The target was a helix-turn-helix domain protein from Roseobacteraceae.

Target sequence: MSQKEQSDLKLLTRSEVEQEYGIGKRYLEVAATRREGPAFIKIGRSIRYRREDLESWILEQRVETAADRSVQ

Starting antibody Fv, numbered sequentially along each chain: VH: QVQLQQPGAELVKPGASVKVSCKASGYTSTFGFSYWVKQRPGQGLEWIGRIFAQSGYANYNQKFKGKATLTVDKSSSTAYMQLSSLTSEDSAVYYCAILSLDPRDPGEYWGQGTSVTVSS VL: DIVMTQSQKFMSTSVGDRVSVTCKASQNVKRQVAWYQQKPGQSPKALIYSASTRYSGVPDRFTGSGSGTDFTLTISNVQSEDLAEYFCQQNHGHTSTFGAGTKLELK

The two are predicted to dock like this:
Amino acid sequence: MSQKEQSDLKLLTRSEVEQEYGIGKRYLEVAATRREGPAFIKIGRSIRYRREDLESWILEQRVETAADRSVQ
Amino acid sequence: QVQLQQPGAELVKPGASVKVSCKASGYTSTFGFSYWVKQRPGQGLEWIGRIFAQSGYANYNQKFKGKATLTVDKSSSTAYMQLSSLTSEDSAVYYCAILSLDPRDPGEYWGQGTSVTVSS
Amino acid sequence: DIVMTQSQKFMSTSVGDRVSVTCKASQNVKRQVAWYQQKPGQSPKALIYSASTRYSGVPDRFTGSGSGTDFTLTISNVQSEDLAEYFCQQNHGHTSTFGAGTKLELK
Repeated sequence: MSQKEQSDLKLLTRSEVEQEYGIGKRYLEVAATRREGPAFIKIGRSIRYRREDLESWILEQRVETAADRSVQ
Repeated sequence: QVQLQQPGAELVKPGASVKVSCKASGYTSTFGFSYWVKQRPGQGLEWIGRIFAQSGYANYNQKFKGKATLTVDKSSSTAYMQLSSLTSEDSAVYYCAILSLDPRDPGEYWGQGTSVTVSS
Repeated sequence: DIVMTQSQKFMSTSVGDRVSVTCKASQNVKRQVAWYQQKPGQSPKALIYSASTRYSGVPDRFTGSGSGTDFTLTISNVQSEDLAEYFCQQNHGHTSTFGAGTKLELK
């Protein structure tokens, strides 16, 4: 792996995820408890996220809202 | 409404680099993914990579790691792809695309393509 | 890498027919498949995302179906402007891949 590829393996805290991806820190906390949301890595009591997992999850959240279909 | 503008053609010499722009107009400030696709004449579509505008983090097809570098300038709503160490194998049409994450407008918009020609 | 296989490179049809373009993923991609139309000399046009959801402005004669590994784009009542090349794409993995394309031709 190149040096750039190895640096891209950084694991993000919830605060870093909120800053870089706009996913609420509180949402992430609740989702992890419910085994929902982006995939994560648990290191002791700490939870970390890979950027690739976050992006795959974001792509899965694309849905047409029911309100748009109903008439609005 | 959303339109993506790319330069029509780039003529470059082997070994050089080229930076292809993709300017979005009519796009909301809500950032999504932009990604790039290579198509050689008579061939199919080859996914190069994508970049999430808010984070600046890019994912690449392994084939294009070290060849392509993706960036986004949010203030100008412009995505860029730089191709380095150009060879004749890099001659192709390159498309940019932007994927909207707005749930009221989950559109996907494509540029008209940039023809990159690498010749000595 | 997730391979997307479009087993038919060419399909012949007539205006008014119903045609189905198939795409198989080498592993489970859930519903994270998109479909694109490309006419000669033009950029691809996005038709379907999330396996079955049409983008705004795409005629309802285009329908997508499938999940897991088997996906289908069906064009009912084929029109002459539908004669184009069709690509599937997976967006499930950390990277994305396209199928090799299926060219729809007039008989």

All structures and effects on binding were predicted by computer, not measured.

The first design combined heavy-chain L101R + light-chain Y55E, and it underperformed the starting antibody in silico. Heavy-chain L101, in CDR-H3, had rested against target I58 and R62, while light-chain Y55, in CDR-L2, had both touched and hydrogen-bonded to R62. The mutant could not be placed reliably on the target. An arginine beside target R62 may have been repelled, but the loss of the tyrosine could also have mattered. The starting antibody remained the working design.

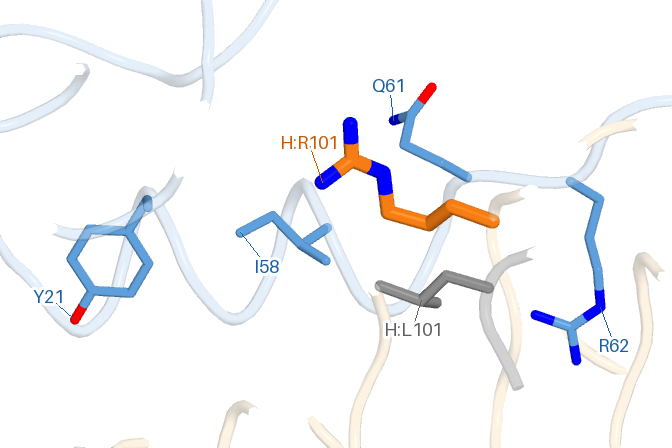
Heavy-chain L101R is shown with target Y21, I58, Q61 and R62, with the old side chain in gray, the new one in orange and target residues in blue. Here and below, any dashes link polar atoms that lie close in one sampled model; the discussion ignores those that don't recur across predictions.

Heavy-chain F33Y + N59W also underperformed and was dropped. In CDR-H1, F33 had lain against target E55, I58 and L59, and in CDR-H2, N59 had formed a hydrogen bond with target E55. No dependable bound structure emerged. A hydroxyl near hydrophobic side chains and a bulky indole replacing a small amide were both plausible liabilities, though neither was tested alone.

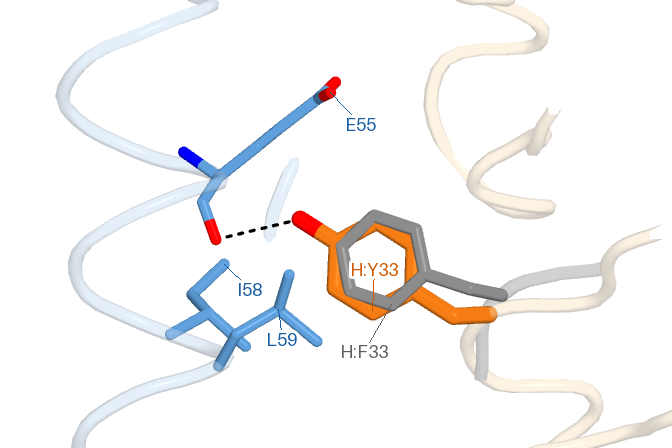
Heavy-chain F33Y is shown with target E55, I58 and L59.

With heavy-chain L101F, the antibody performed about the same as the working design. Phenylalanine met target I58 and R62 just as leucine had, so the larger hydrophobic side chain seemed to fit without adding anything. Leucine stayed.

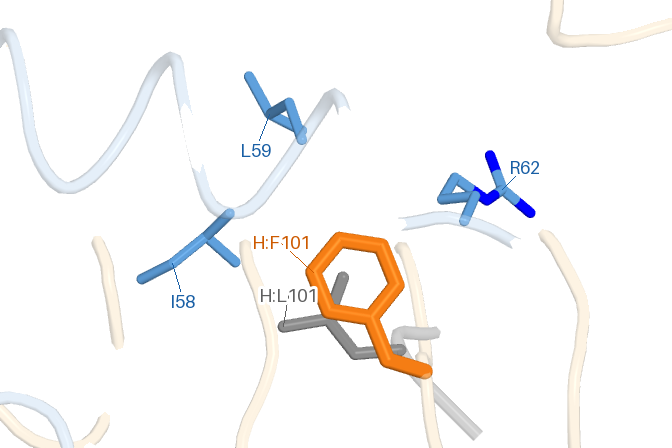
Heavy-chain L101F appears alongside target I58, L59 and R62.

Next came heavy-chain Y57F + light-chain Q32M, which outperformed the working design in silico and replaced it. Without its hydroxyl, the CDR-H2 ring still lay against target D8, R51, E52 and E55. In CDR-L1, methionine kept glutamine's contact with target E60 and also reached L59, a suitable partner for a flexible, nonpolar side chain. Elsewhere, heavy-chain F52 picked up target I58, and the backbones of heavy-chain S100 and G107 hydrogen-bonded to target R62. Better coverage of the target's hydrophobic residues may explain the gain, but the share of each mutation was unknown.

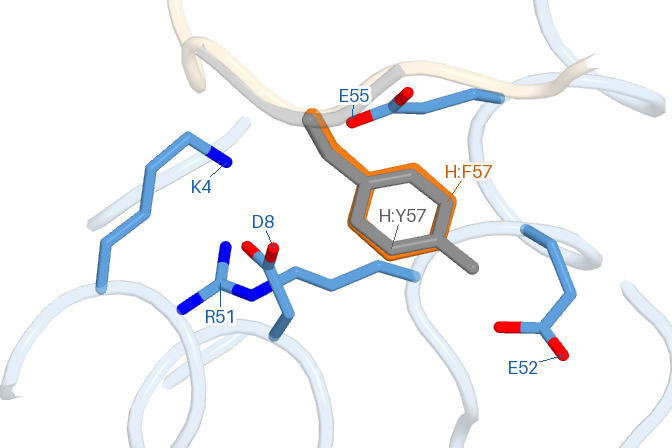
Heavy-chain Y57F is shown with target K4, D8, R51, E52 and E55, with the old binder superimposed on the new pose.

Light-chain Y55S made little difference and was not kept. Serine had no lasting contact with the target, whereas tyrosine had leaned on target R62 and hydrogen-bonded to it. The backbone bonds from heavy-chain S100 and G107 to that arginine disappeared too, suggesting that these interactions were dispensable here.

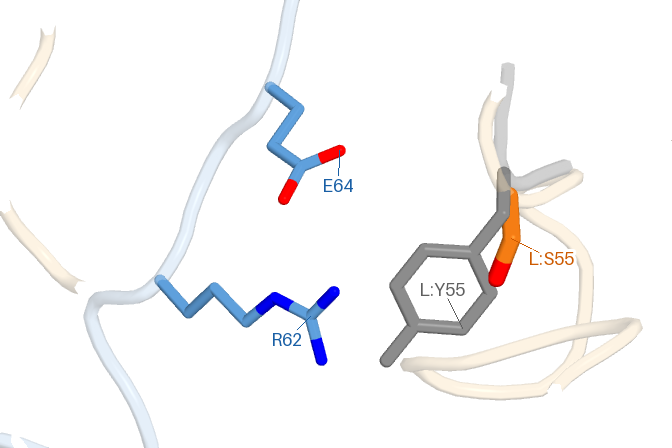
Light-chain Y55S is drawn with target R62 and E64.

At the neighboring CDR-L2 position, light-chain S56A came out level with the working design. Neither serine nor alanine engaged the target consistently, and losing the heavy-chain G107 backbone bond to target R62 had no evident cost. Serine was retained.

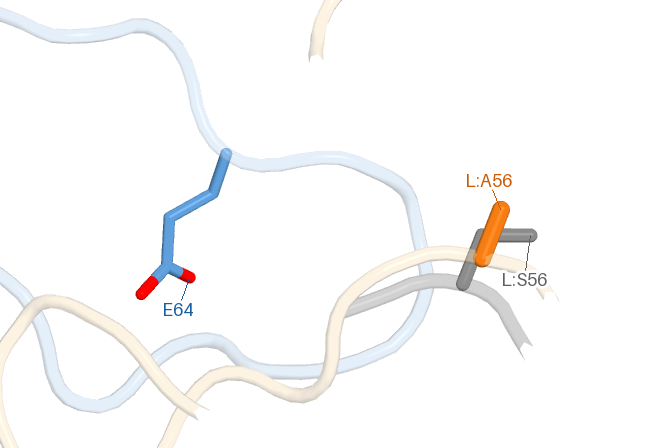
Light-chain S56A is shown with target E64.

The framework mutation light-chain Y49N likewise left performance about unchanged and was set aside. Tyrosine had rested on target R62 and hydrogen-bonded to the backbone of target E64, while the shorter asparagine only grazed R62. Light-chain Y55 also stopped packing against that arginine, and light-chain H94 gained a hydrogen bond to target E52. An aromatic ring was apparently not required at this framework position.

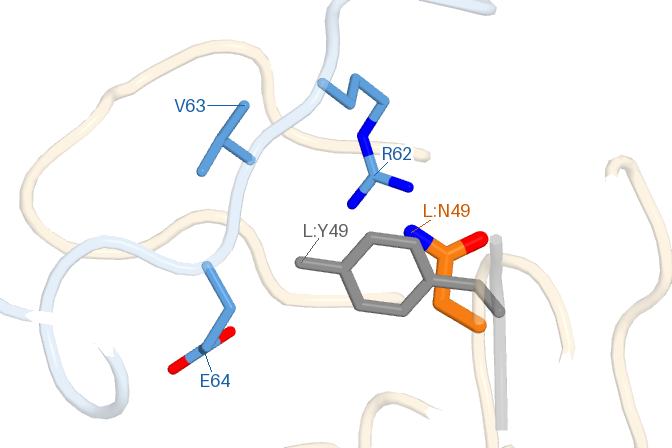
Light-chain Y49N appears with target R62, V63 and E64.

Heavy-chain Q54L, in CDR-H2, outperformed the working design in silico and was carried forward. Glutamine had hydrogen-bonded to the backbone of target E20, whereas leucine merely brushed target E20 and Y21. Target R62 also lost its bonds to the heavy-chain S100 and G107 backbones and its packing with light-chain Y55. A nonpolar side chain may have suited the nearby ring of target Y21, but the contacts alone did not explain the improvement.

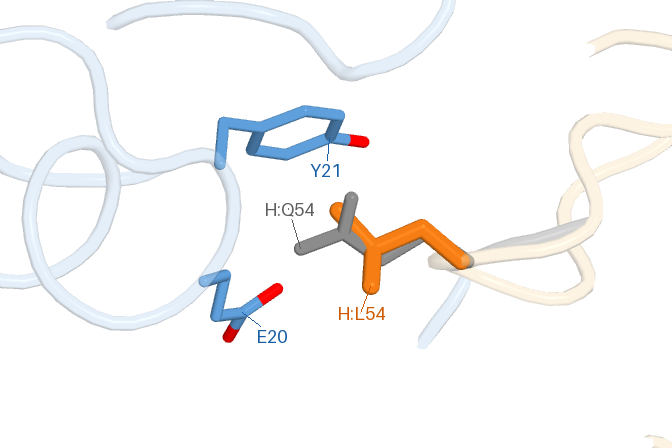
Heavy-chain Q54L is shown with target E20 and Y21.

Heavy-chain L101F was then tried on this new background, where it underperformed. Leucine had been touching only target R62, while phenylalanine reached I58 and L59 as well. The antibody shifted on the target, bringing heavy-chain L54 against target Y21 and light-chain Y55 against target R62. Because the same mutation had been neutral earlier, the room for a ring probably depended on the surrounding interface, and the added contacts may have come at the price of a poorer overall fit. Leucine was kept again.

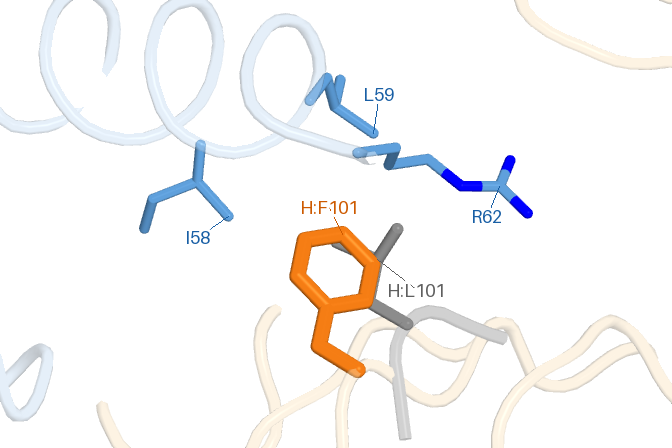
Heavy-chain L101F is drawn with target I58, L59 and R62.

A design carrying light-chain S50E + T53I, both in CDR-L2, underperformed in silico and was discarded. Serine had made glancing contact with target R62, and glutamate only skimmed target L59, E60 and R62. Threonine had packed against target E64 and hydrogen-bonded to it, but isoleucine hardly reached it. Heavy-chain L54 settled against target Y21 and the heavy-chain P106 backbone bonded to target R62, without rescuing the design. Possible causes included the new negative charge near target E60 and a nonpolar group beside target E64.

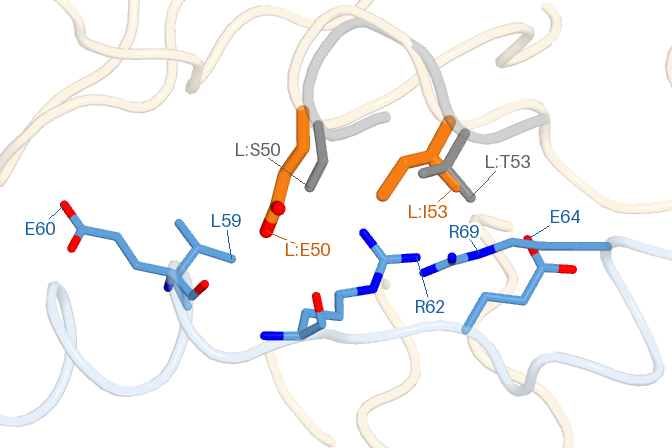
Light-chain S50E + T53I is shown with target L59, E60, R62, E64 and R69.

Light-chain T53N roughly matched the working design and was not adopted. Asparagine gave up threonine's interactions with target E64 and formed no stable replacement. Losing that hydrogen bond was therefore unlikely to be the whole reason for the previous result, although this did not distinguish harm from the glutamate from harm from the isoleucine.

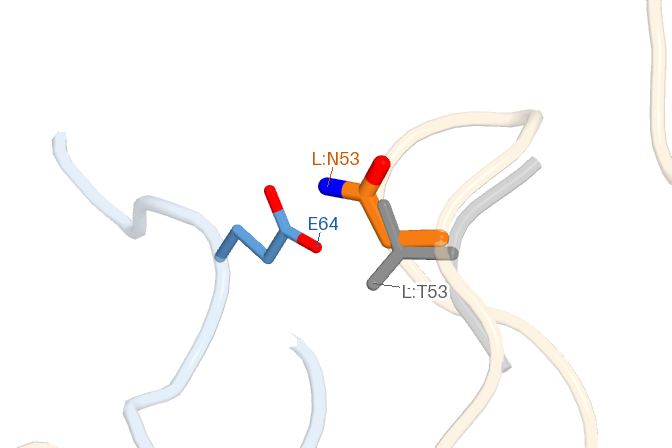
Light-chain T53N appears with target E64.

Heavy-chain F52H, in CDR-H2, underperformed by a wide margin. Phenylalanine had lain against target Y21 and E55. Histidine left Y21, sat against target R51, E52 and E55, and hydrogen-bonded to E55. The antibody moved, losing the bond from heavy-chain S55 to target E55 and the contact of light-chain N91 with target L59. The hydrophobic ring against target Y21 probably helped seat the whole antibody in a way that a smaller, polar ring could not, and phenylalanine stayed.

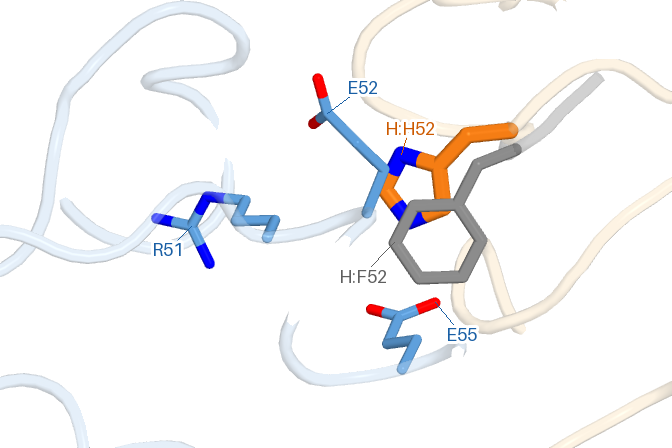
Heavy-chain F52H is shown with target R51, E52 and E55, with the old binder superimposed on the new pose.

The combination heavy-chain S55F + L99N also greatly underperformed in silico, leaving the working design as it was. S55, in CDR-H2, had hydrogen-bonded to target E55, and L99, in CDR-H3, had rested against target R62. The mutant's binding position was too uncertain to read contacts from. Phenylalanine removed a hydroxyl and may have crowded the site, while asparagine offered less nonpolar surface for the arginine's aliphatic stem, so either or both could have been responsible.

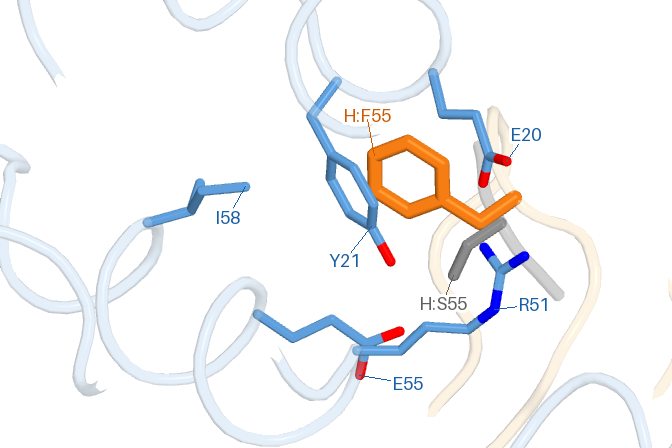
Heavy-chain S55F is drawn with target E20, Y21, R51, E55 and I58.

Performance held about steady with light-chain S56V. Valine came just within reach of target E64, where serine had made no persistent contact. Together with the alanine result, this suggested a position at the fringe of the interface, and the mutation was not kept.

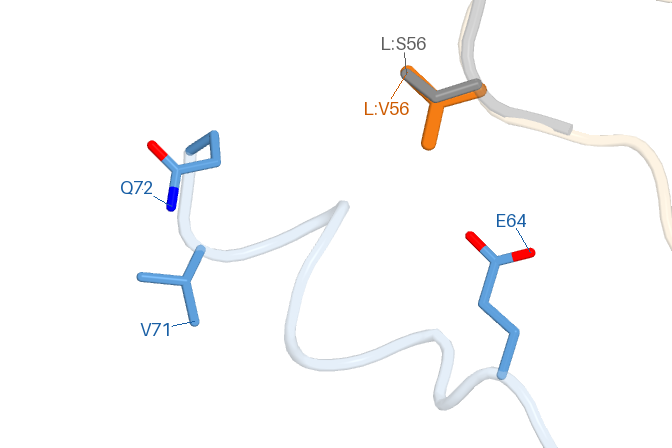
Light-chain S56V is shown with target E64, V71 and Q72.

With light-chain Y49K, the antibody underperformed the working design, so tyrosine remained. Its ring had packed against target R62, and lysine instead put a positive charge close to that arginine. Lysine did form a salt bridge with target D68, and heavy-chain F33, L54 and P106 gained contacts with target I58, Y21 and R62, respectively. Since neutral asparagine had been tolerated here on an earlier background, charge repulsion was a likelier cause than loss of the ring.

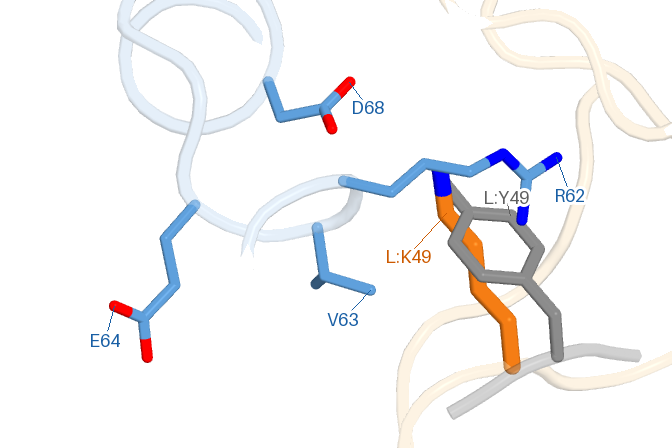
Light-chain Y49K appears with target R62, V63, E64 and D68.

Heavy-chain S100N, in CDR-H3, outperformed the working design in silico and was adopted. Neither serine nor asparagine held a contact with the target, and the differences lay elsewhere. Heavy-chain R50 and the backbone of light-chain G93 formed hydrogen bonds to target S56, heavy-chain L54 packed against target Y21, and heavy-chain F57 lost touch with target E55. Asparagine may have acted indirectly through the shape of the loop, but the contacts did not establish how.

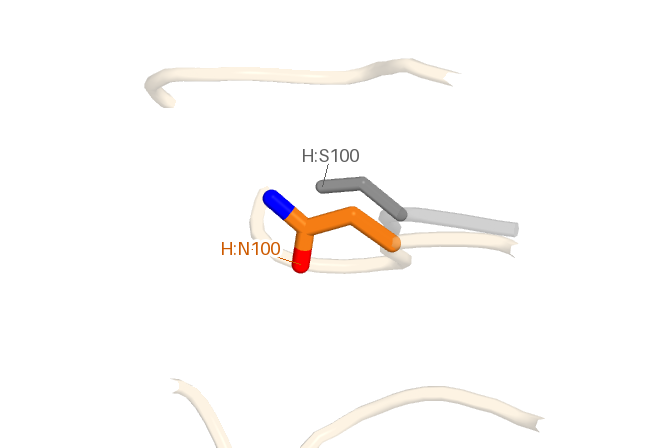
Heavy-chain S100N is shown with no target residue near enough to be drawn.

The best design overall carried heavy-chain Q54L + Y57F + S100N and light-chain Q32M. It far outperformed the starting antibody in silico, and its interface was predicted with moderate confidence.

Final sequence: VH: QVQLQQPGAELVKPGASVKVSCKASGYTSTFGFSYWVKQRPGQGLEWIGRIFALSGFANYNQKFKGKATLTVDKSSSTAYMQLSSLTSEDSAVYYCAILNLDPRDPGEYWGQGTSVTVSS VL: DIVMTQSQKFMSTSVGDRVSVTCKASQNVKRMVAWYQQKPGQSPKALIYSASTRYSGVPDRFTGSGSGTDFTLTISNVQSEDLAEYFCQQNHGHTSTFGAGTKLELK

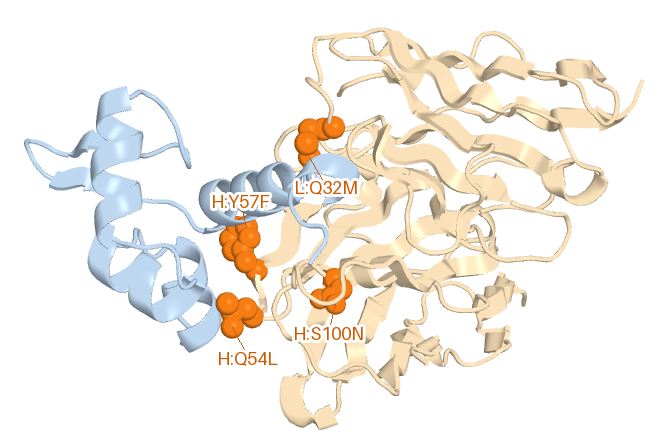
The whole final complex is shown with the target in pale blue, the binder in pale orange and the side chains that differ from the start as orange spheres.

Taken together, the predictions favored nonpolar side chains over target Y21, I58 and L59 and along R62. In the final model, heavy-chain F52 and L54 covered target Y21, heavy-chain F31 met target I58, and heavy-chain F33 and L101 joined light-chain M32 and N91 at target L59. Heavy-chain L99 and L101 and light-chain Y49 flanked target R62, while heavy-chain F57 lay against target D8, R51 and E52. Single mutations supported phenylalanine at heavy-chain position 52, leucine at 54 and 101, and asparagine at the non-contacting position 100. Heavy-chain F57 and light-chain M32 were supported only as a pair.

Around this core, the favored design placed polar partners, none of them tested alone. Heavy-chain S55 and N59 bonded to target E55 and E52, respectively, light-chain K30 paired with target E60, and light-chain H94 bonded to target D53 and joined heavy-chain R50 and the light-chain G93 backbone at target S56. Light-chain positions 49, 53, 55 and 56 accepted the uncharged single mutations tried, without benefit. The predictions disfavored positive charge beside target R62, histidine at heavy-chain position 52 and, once other residues had changed, extra bulk at heavy-chain position 101, even when such mutations brought new contacts.